# Mutating a minibinder against a Woesebacteria NUDIX hydrolase

The starting design is a helical, 87-residue minibinder with no reliable docking position on its target, a NUDIX hydrolase from Candidatus Woesebacteria. All structures and binding effects here are computed, not measured.

Target: MDFYDLPKGKALLVSQKALIKKQSRLLVLKNTTDNPQWELPGGLLEMGEDMESGLKREVKEETGIEISVEKLVATWDYWLESFRFKDNKVLDVRVIGLAYFCSKTGGKIKLSHEHSQYKWTTKRELLNLNLALNSKIAIKAYINNKF

Starting binder: MRRPRRHYSQQDLIQIAVEIQMILREAEREGSDNPQDEVVRMLLEKGLSRAEAADLFRQVSPQASAGGRIDFQDFLEIFDRVRAAHA

In silico complex, binder last:
Amino acid sequence: MDFYDLPKGKALLVSQKALIKKQSRLLVLKNTTDNPQWELPGGLLEMGEDMESGLKREVKEETGIEISVEKLVATWDYWLESFRFKDNKVLDVRVIGLAYFCSKTGGKIKLSHEHSQYKWTTKRELLNLNLALNSKIAIKAYINNKF
Amino acid sequence: MRRPRRHYSQQDLIQIAVEIQMILREAEREGSDNPQDEVVRMLLEKGLSRAEAADLFRQVSPQASAGGRIDFQDFLEIFDRVRAAHA
Repeated sequence: MDFYDLPKGKALLVSQKALIKKQSRLLVLKNTTDNPQWELPGGLLEMGEDMESGLKREVKEETGIEISVEKLVATWDYWLESFRFKDNKVLDVRVIGLAYFCSKTGGKIKLSHEHSQYKWTTKRELLNLNLALNSKIAIKAYINNKF
Repeated sequence: MRRPRRHYSQQDLIQIAVEIQMILREAEREGSDNPQDEVVRMLLEKGLSRAEAADLFRQVSPQASAGGRIDFQDFLEIFDRVRAAHA
């Protein structure tokens, strides 16, 4: 097997999260899944995108706001064996997560259909929310890093 | 009488499996002698009985240890030891 040949049934995903700060608060969004969770704005990087452009696109799509992407504050990774996607495709998945400190530079919040609510919340309240996986990891890393 | 098995969504199982993966990876980086103990402490903090913890671990172990699987019998021995230390 050549190093450049990807095995079938495997995926490498890059999840990016924006820590968008307003004073002492962070922007979080409530998703519309069957078990709703709070999450940071962001999503999967697409082929052909720079990391910064991908994060700006996701934030704009989800919230309508514009951001400056400042610094990387956390990375993580994990592995999911035989993960079943919504289309019933089963893949081994490696996830690489990146979280960036961001500042809002424009726009007004207008949520897409993927989220039902938003709020600017404190670090204390964040720890009490039912957080989605990648957002929980990113938020814990941010809180523990004394930024 | 046996307690009913708890229901876990796929979302819950994935979150727990990833938490276990991250505990094990951090322990490996730090050279910890007993990384499985920290996994068990996390499960004890969820308030699970022995039977419930065993069932949950069985469901998440394929996801949690993709590169090196934790033996189920080792998990139970560790669980009993860690719980006794908390008593």

Each step mutates the baseline, the best design so far. Residues belong to the binder unless marked as the target's.

## Step 1: Q11L/E19M/Q21H/A66E

The sequence containing Q11L/E19M/Q21H/A66E is predicted to bind more loosely. Helix 1 becomes more hydrophobic and a loop gains an acid, but no dependable pose emerges to explain the decline.

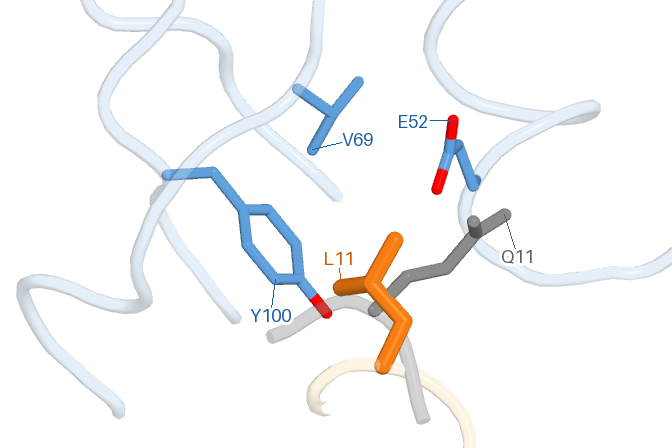
Q11L near target Glu52, Val69 and Tyr100, with the old binder overlaid on the new pose (old side chain gray, new orange, target blue). Throughout, dashed lines are the polar contacts of just the one model drawn; only those that persist from model to model count as bonds in the text.

## Step 2: Q11L/M22R/R25K/A66D

Q11L/M22R/R25K/A66D compromises predicted affinity. Helix 1 gains a positive charge and the loop a negative one, and placement remains uncertain.

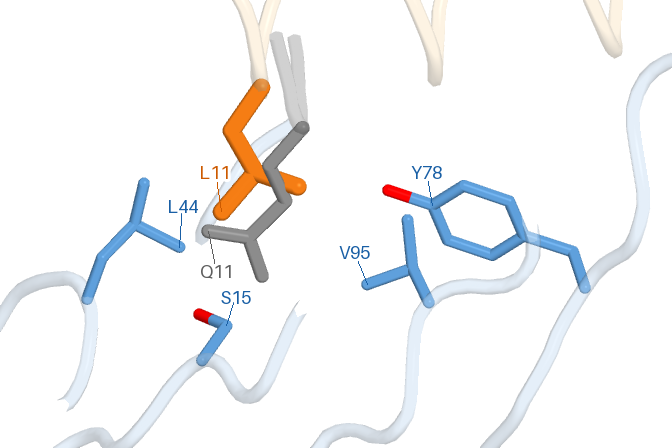
Q11L near target Leu44, Tyr78 and Val95, with the old binder overlaid on the new pose.

## Step 3: Q11N/Q63S

Q11N/Q63S is a predicted setback. Shortening polar side chains in helices 1 and 3 yields no trustworthy interface.

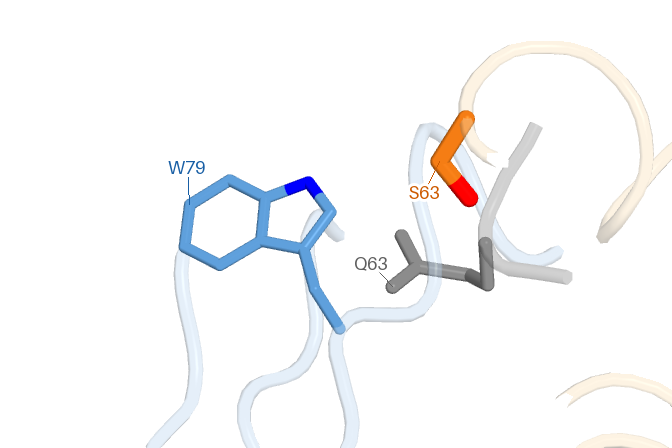
Q63S near target Trp79, with the old binder overlaid on the new pose.

## Step 4: Q11E/Q21V

Q11E/Q21V leaves a weaker predicted binder. With an acid and a branched hydrophobe in helix 1, docking is still unresolved, so the starting design remains the baseline.

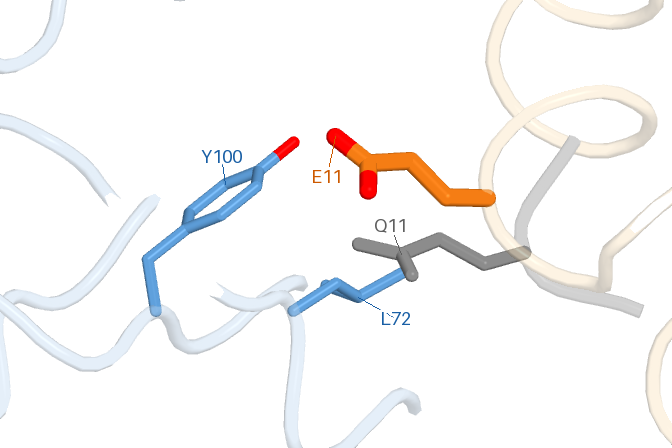
Q11E near target Leu72 and Tyr100, with the old binder overlaid on the new pose.

## Step 5: P35A/F72Y

P35A/F72Y is predicted to be highly beneficial and becomes the baseline. A defined pose appears: Tyr72 in helix 4 packs against target Leu80 and Phe83 and forms a backbone-to-backbone hydrogen bond with target Glu81. Ala35 makes no lasting contact, though replacing proline may steady helix 2. This step cannot separate the two effects.

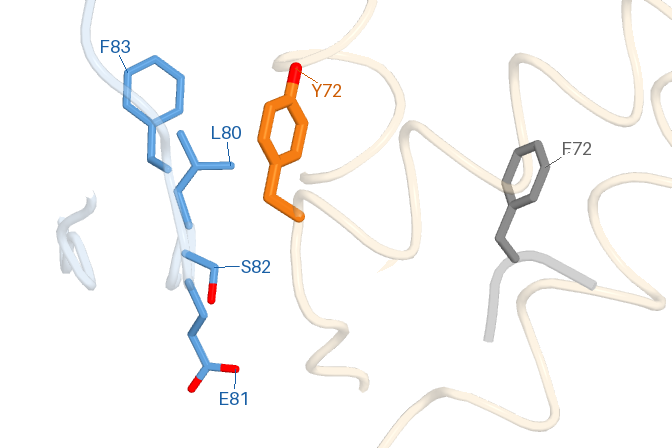
F72Y beside target Leu80, Glu81 and Phe83, with the old binder overlaid on the new pose.

## Step 6: S61A/Y72F

With S61A/Y72F, predicted binding stays about level, and the baseline stands. Position 61 in helix 3 has no stable contact either way. Phe72 reproduces the tyrosine's contacts, and Arg69 gains packing against target Glu81. The hydroxyl thus looks dispensable here, hinting that Ala35 contributed to the previous gain.

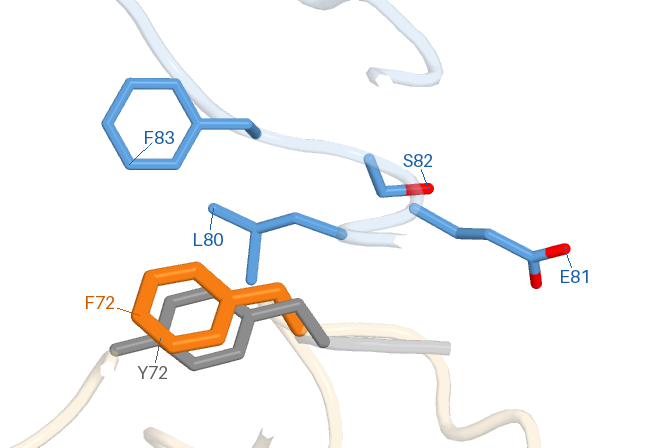
Y72F beside target Leu80, Glu81 and Phe83.

## Step 7: D12E/Q15E/R25Q/A66E

The D12E/Q15E/R25Q/A66E sequence is expected to bind much more loosely, and its pose becomes unreliable. In the baseline, Asp12 and Gln15 hydrogen-bond to target Asn35 and Gln37, respectively, and Arg25 forms a salt bridge with target Asp77. Losing that bridge while adding negative charge plausibly hurts.

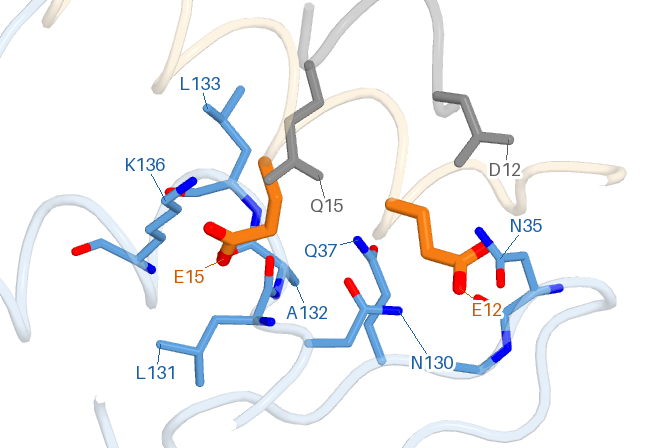
Q15E and D12E near target Asn35, Gln37 and Leu133, overlaid on the earlier pose.

## Step 8: Q11W/E19M/Q21W/D71Q

Q11W/E19M/Q21W/D71Q severely compromises predicted affinity and leaves docking uncertain. The original residues all make polar contacts: Gln11 with target Gln37, Glu19 with target Lys136, Gln21 with the target Trp79 backbone, and Asp71 with target Ser82. Methionine cannot form Glu19's salt bridge, and the tryptophans may be too bulky.

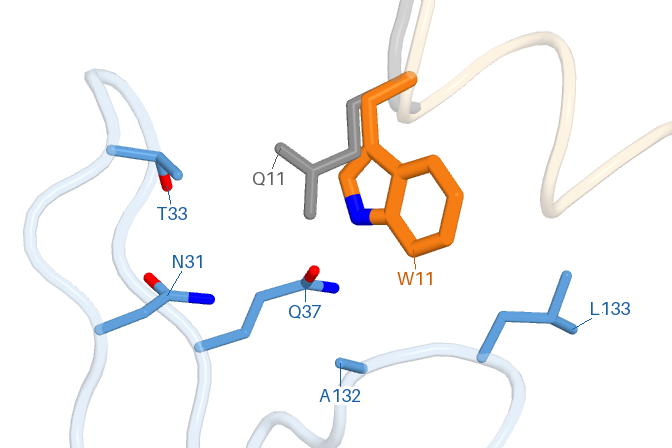
Q11W near target Thr33, Gln37 and Leu133, overlaid on the earlier pose.

## Step 9: S9D/Q10R/Q15S/S65N

S9D/Q10R/Q15S/S65N is a predicted improvement and becomes the baseline. Asp9, just before helix 1, gains contact with target Asn35. Where Gln10 only grazed the surface, the longer Arg10 hydrogen-bonds to the target Arg84 backbone and packs against target Lys86.

Ser15 gives up hydrogen bonds to target Gln37 and Leu131, Gln11 also releases target Gln37, and loop residue Asn65 makes no lasting contact. The new contacts, including Arg69 against target Glu81, apparently outweigh these losses.

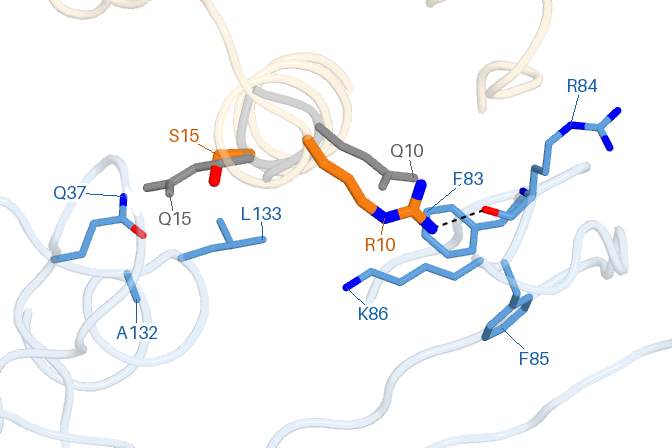
Q15S and Q10R with target Gln37, Arg84, Lys86 and Leu133.

## Step 10: D12L/Y72F

D12L/Y72F makes a weaker predicted binder. Leucine cannot keep Asp12's hydrogen bond to target Asn35. Phe72 holds target Phe83 but loses target Leu80, and Arg10 leaves target Lys86. Since Y72F was tolerated earlier, D12L is the likelier cause.

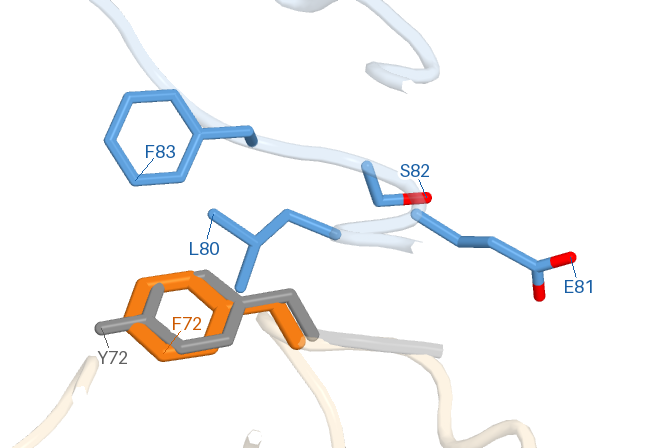
Y72F beside target Leu80, Glu81 and Phe83.

## Step 11: R6F/R69Q/I70L/Q73I

R6F/R69Q/I70L/Q73I is predicted to be strongly detrimental. Loop residue Gln69 still packs against target Trp79 and Glu81 but loses the salt bridge to the latter, an acid that Asp71 now approaches. Ile73 drops a hydrogen bond to the target Ser82 backbone, Ile14 leaves target Leu80, and Phe6 finds no partner. Leu70's new backbone bond to target Glu81 apparently cannot compensate.

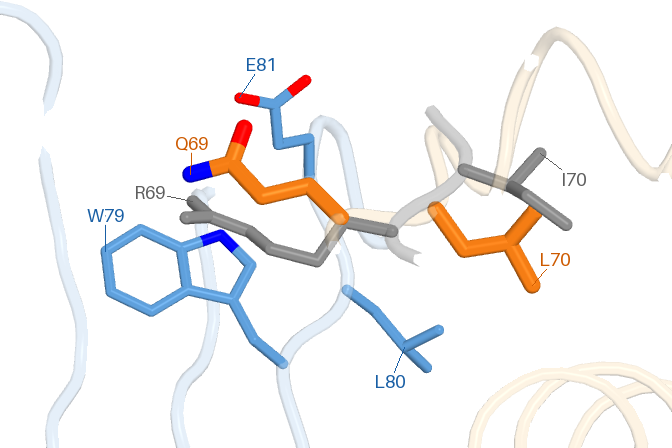
R69Q and I70L beside target Trp79, Leu80 and Glu81.

## Step 12: R6L/D9H/R10E/I14M

With R6L/D9H/R10E/I14M, predicted binding falls sharply. The pose shifts, and the flexible Met14 trades target Phe83 for target Phe3, Phe85 and Leu91. Leu6 and His9 miss target Asn35, Glu10 loses the arginine's backbone bond, and Arg69 disengages. The added hydrophobic packing seems a poor exchange for these polar anchors.

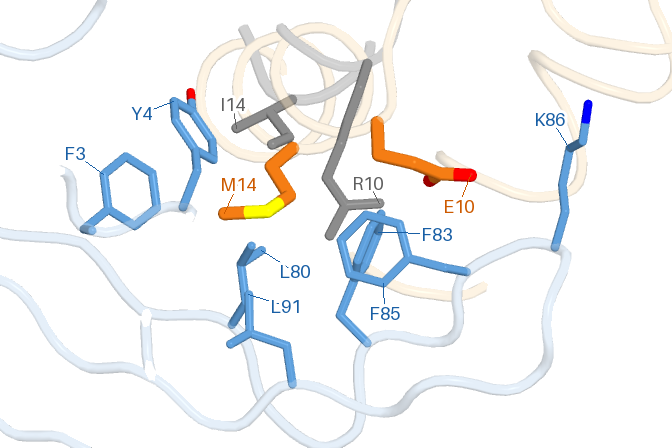
I14M and R10E with target Phe3, Leu80, Phe85 and Leu91.

## Step 13: H7T/D9N/E19N/I70M

The H7T/D9N/E19N/I70M sequence is modelled as binding far more loosely. Neutral Asn19 rests on target Leu133 without the salt bridge to target Lys136, and Asn9 leaves target Asn35. Thr7 and Met70 offer little contact. Met22 gains packing, but Ile14 and Val18 lose target Leu80 and Leu133, respectively, suggesting a poorer seat for helix 1.

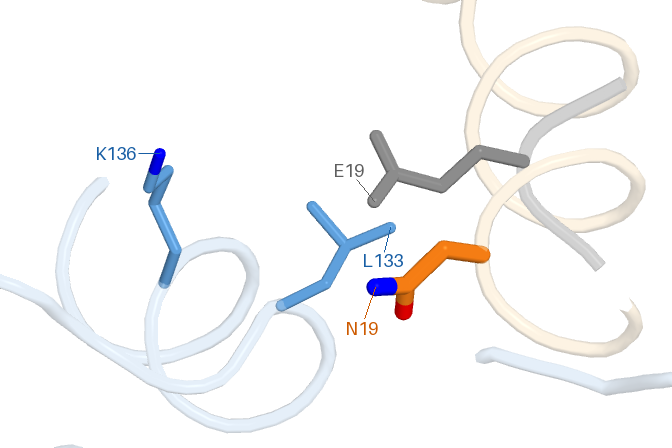
E19N beside target Leu133 and Lys136.

## Step 14: D12K/S15D

D12K/S15D lowers predicted affinity. Lys12, like leucine before it, loses the hydrogen bond to target Asn35, which suggests that a short acceptor fits best. Asp15 only brushes target Gln37 and Leu133.

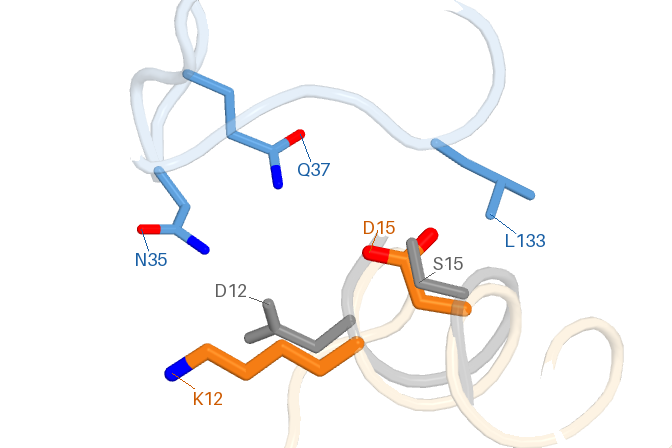
D12K and S15D near target Asn35, Gln37 and Leu133.

## Step 15: R10Q/Q21E

R10Q/Q21E is a computed setback. Gln10 surrenders the contacts with target Arg84 and Lys86, while Glu21 keeps its packing on target Tyr78 and its bond to the target Trp79 backbone. This points toward the lost arginine, though the added charge may also cost.

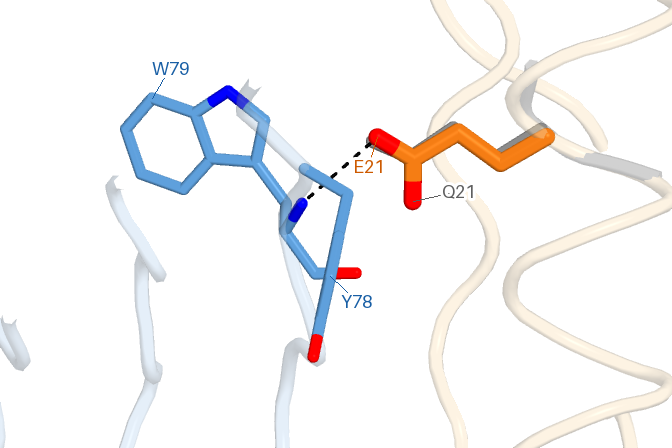
Q21E beside target Tyr78 and Trp79.

## Step 16: V18Y/R25L/D71P/Y72E

V18Y/R25L/D71P/Y72E leaves a much weaker predicted binder with no credible pose. Tyrosine may crowd the space where Val18 meets target Tyr78, Leu80 and Leu133. Leu25 and Pro71 remove polar partners for target Asp77 and Ser82, and Glu72 replaces a packing ring with a charge. Any of these could contribute.

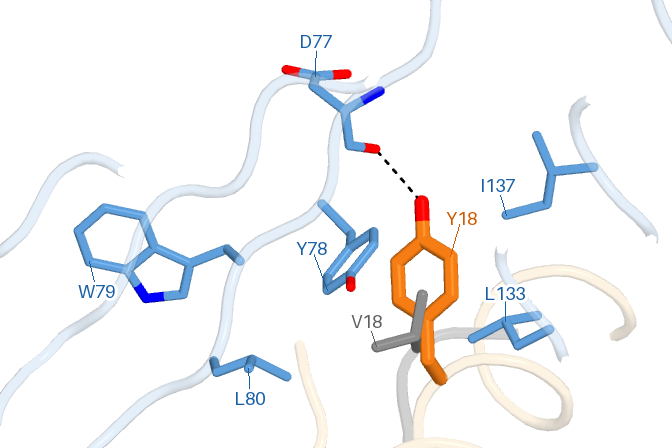
V18Y among target Tyr78, Leu80, Leu133 and Ile137.

## Step 17: R69V/D71H

R69V/D71H is predicted to be detrimental. His71 preserves the hydrogen bond to target Ser82. Val69, like glutamine earlier, keeps the packing but loses the salt bridge to target Glu81, implying that the charge matters.

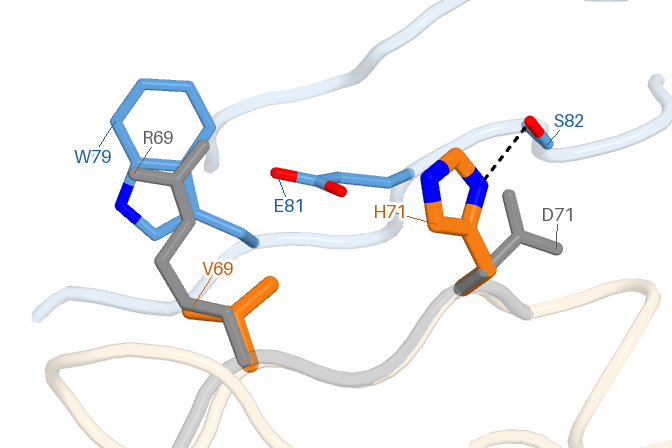
R69V and D71H beside target Trp79, Glu81 and Ser82.

## Step 18: I14L/V18T/R25Q/K46L

With I14L/V18T/R25Q/K46L, expected binding drops steeply. Leu14 loses target Leu80, and the more polar Thr18 loses target Leu133. Gln25 keeps a bond to the target Asp77 backbone but cannot form the salt bridge, and Glu19's bridge also breaks. Leu46 in helix 2 removes a like charge near target Lys136, and residues 6–8 engage target Asn35, but these gains appear insufficient.

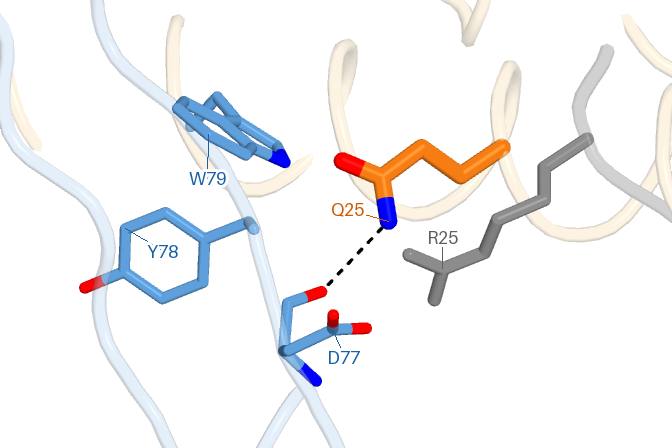
R25Q beside target Asp77, Tyr78 and Trp79.

## The final design

The best design combines P35A/F72Y with S9D/Q10R/Q15S/S65N. It has a confidently modelled interface and far better predicted binding than the start.

Final binder: MRRPRRHYDRQDLISIAVEIQMILREAEREGSDNAQDEVVRMLLEKGLSRAEAADLFRQVSPQANAGGRIDYQDFLEIFDRVRAAHA

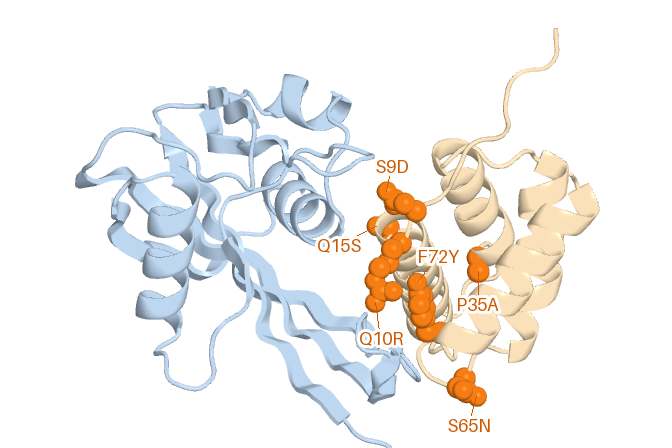
The final complex, with the target pale blue, the binder pale orange and the mutated side chains as orange spheres.

## What the target wants

The predictions favor a hydrophobic center against the target's strand residues 77–85 and the neighboring helix. Compact, branched Ile14 and Val18, with an aromatic ring at 72, cover target Tyr78, Leu80, Phe83 and Leu133, while Met22 meets target Ile137. Alanine at 35 may help indirectly.

Around this center, they favor complementary charges: Arg25 for target Asp77, Arg69 for target Glu81, and Glu19 for target Lys136. Asp12 hydrogen-bonds to target Asn35, with Asp9 alongside, and position 71 needs a hydrogen-bonding group for target Ser82. Arg10, Gln21 and Gln73 bond to the target's backbone.

The predictions disfavor neutralizing the salt bridges, replacing polar anchors with hydrophobes, and putting bulk or polarity at 18. Because every step combines mutations, these preferences remain inferences.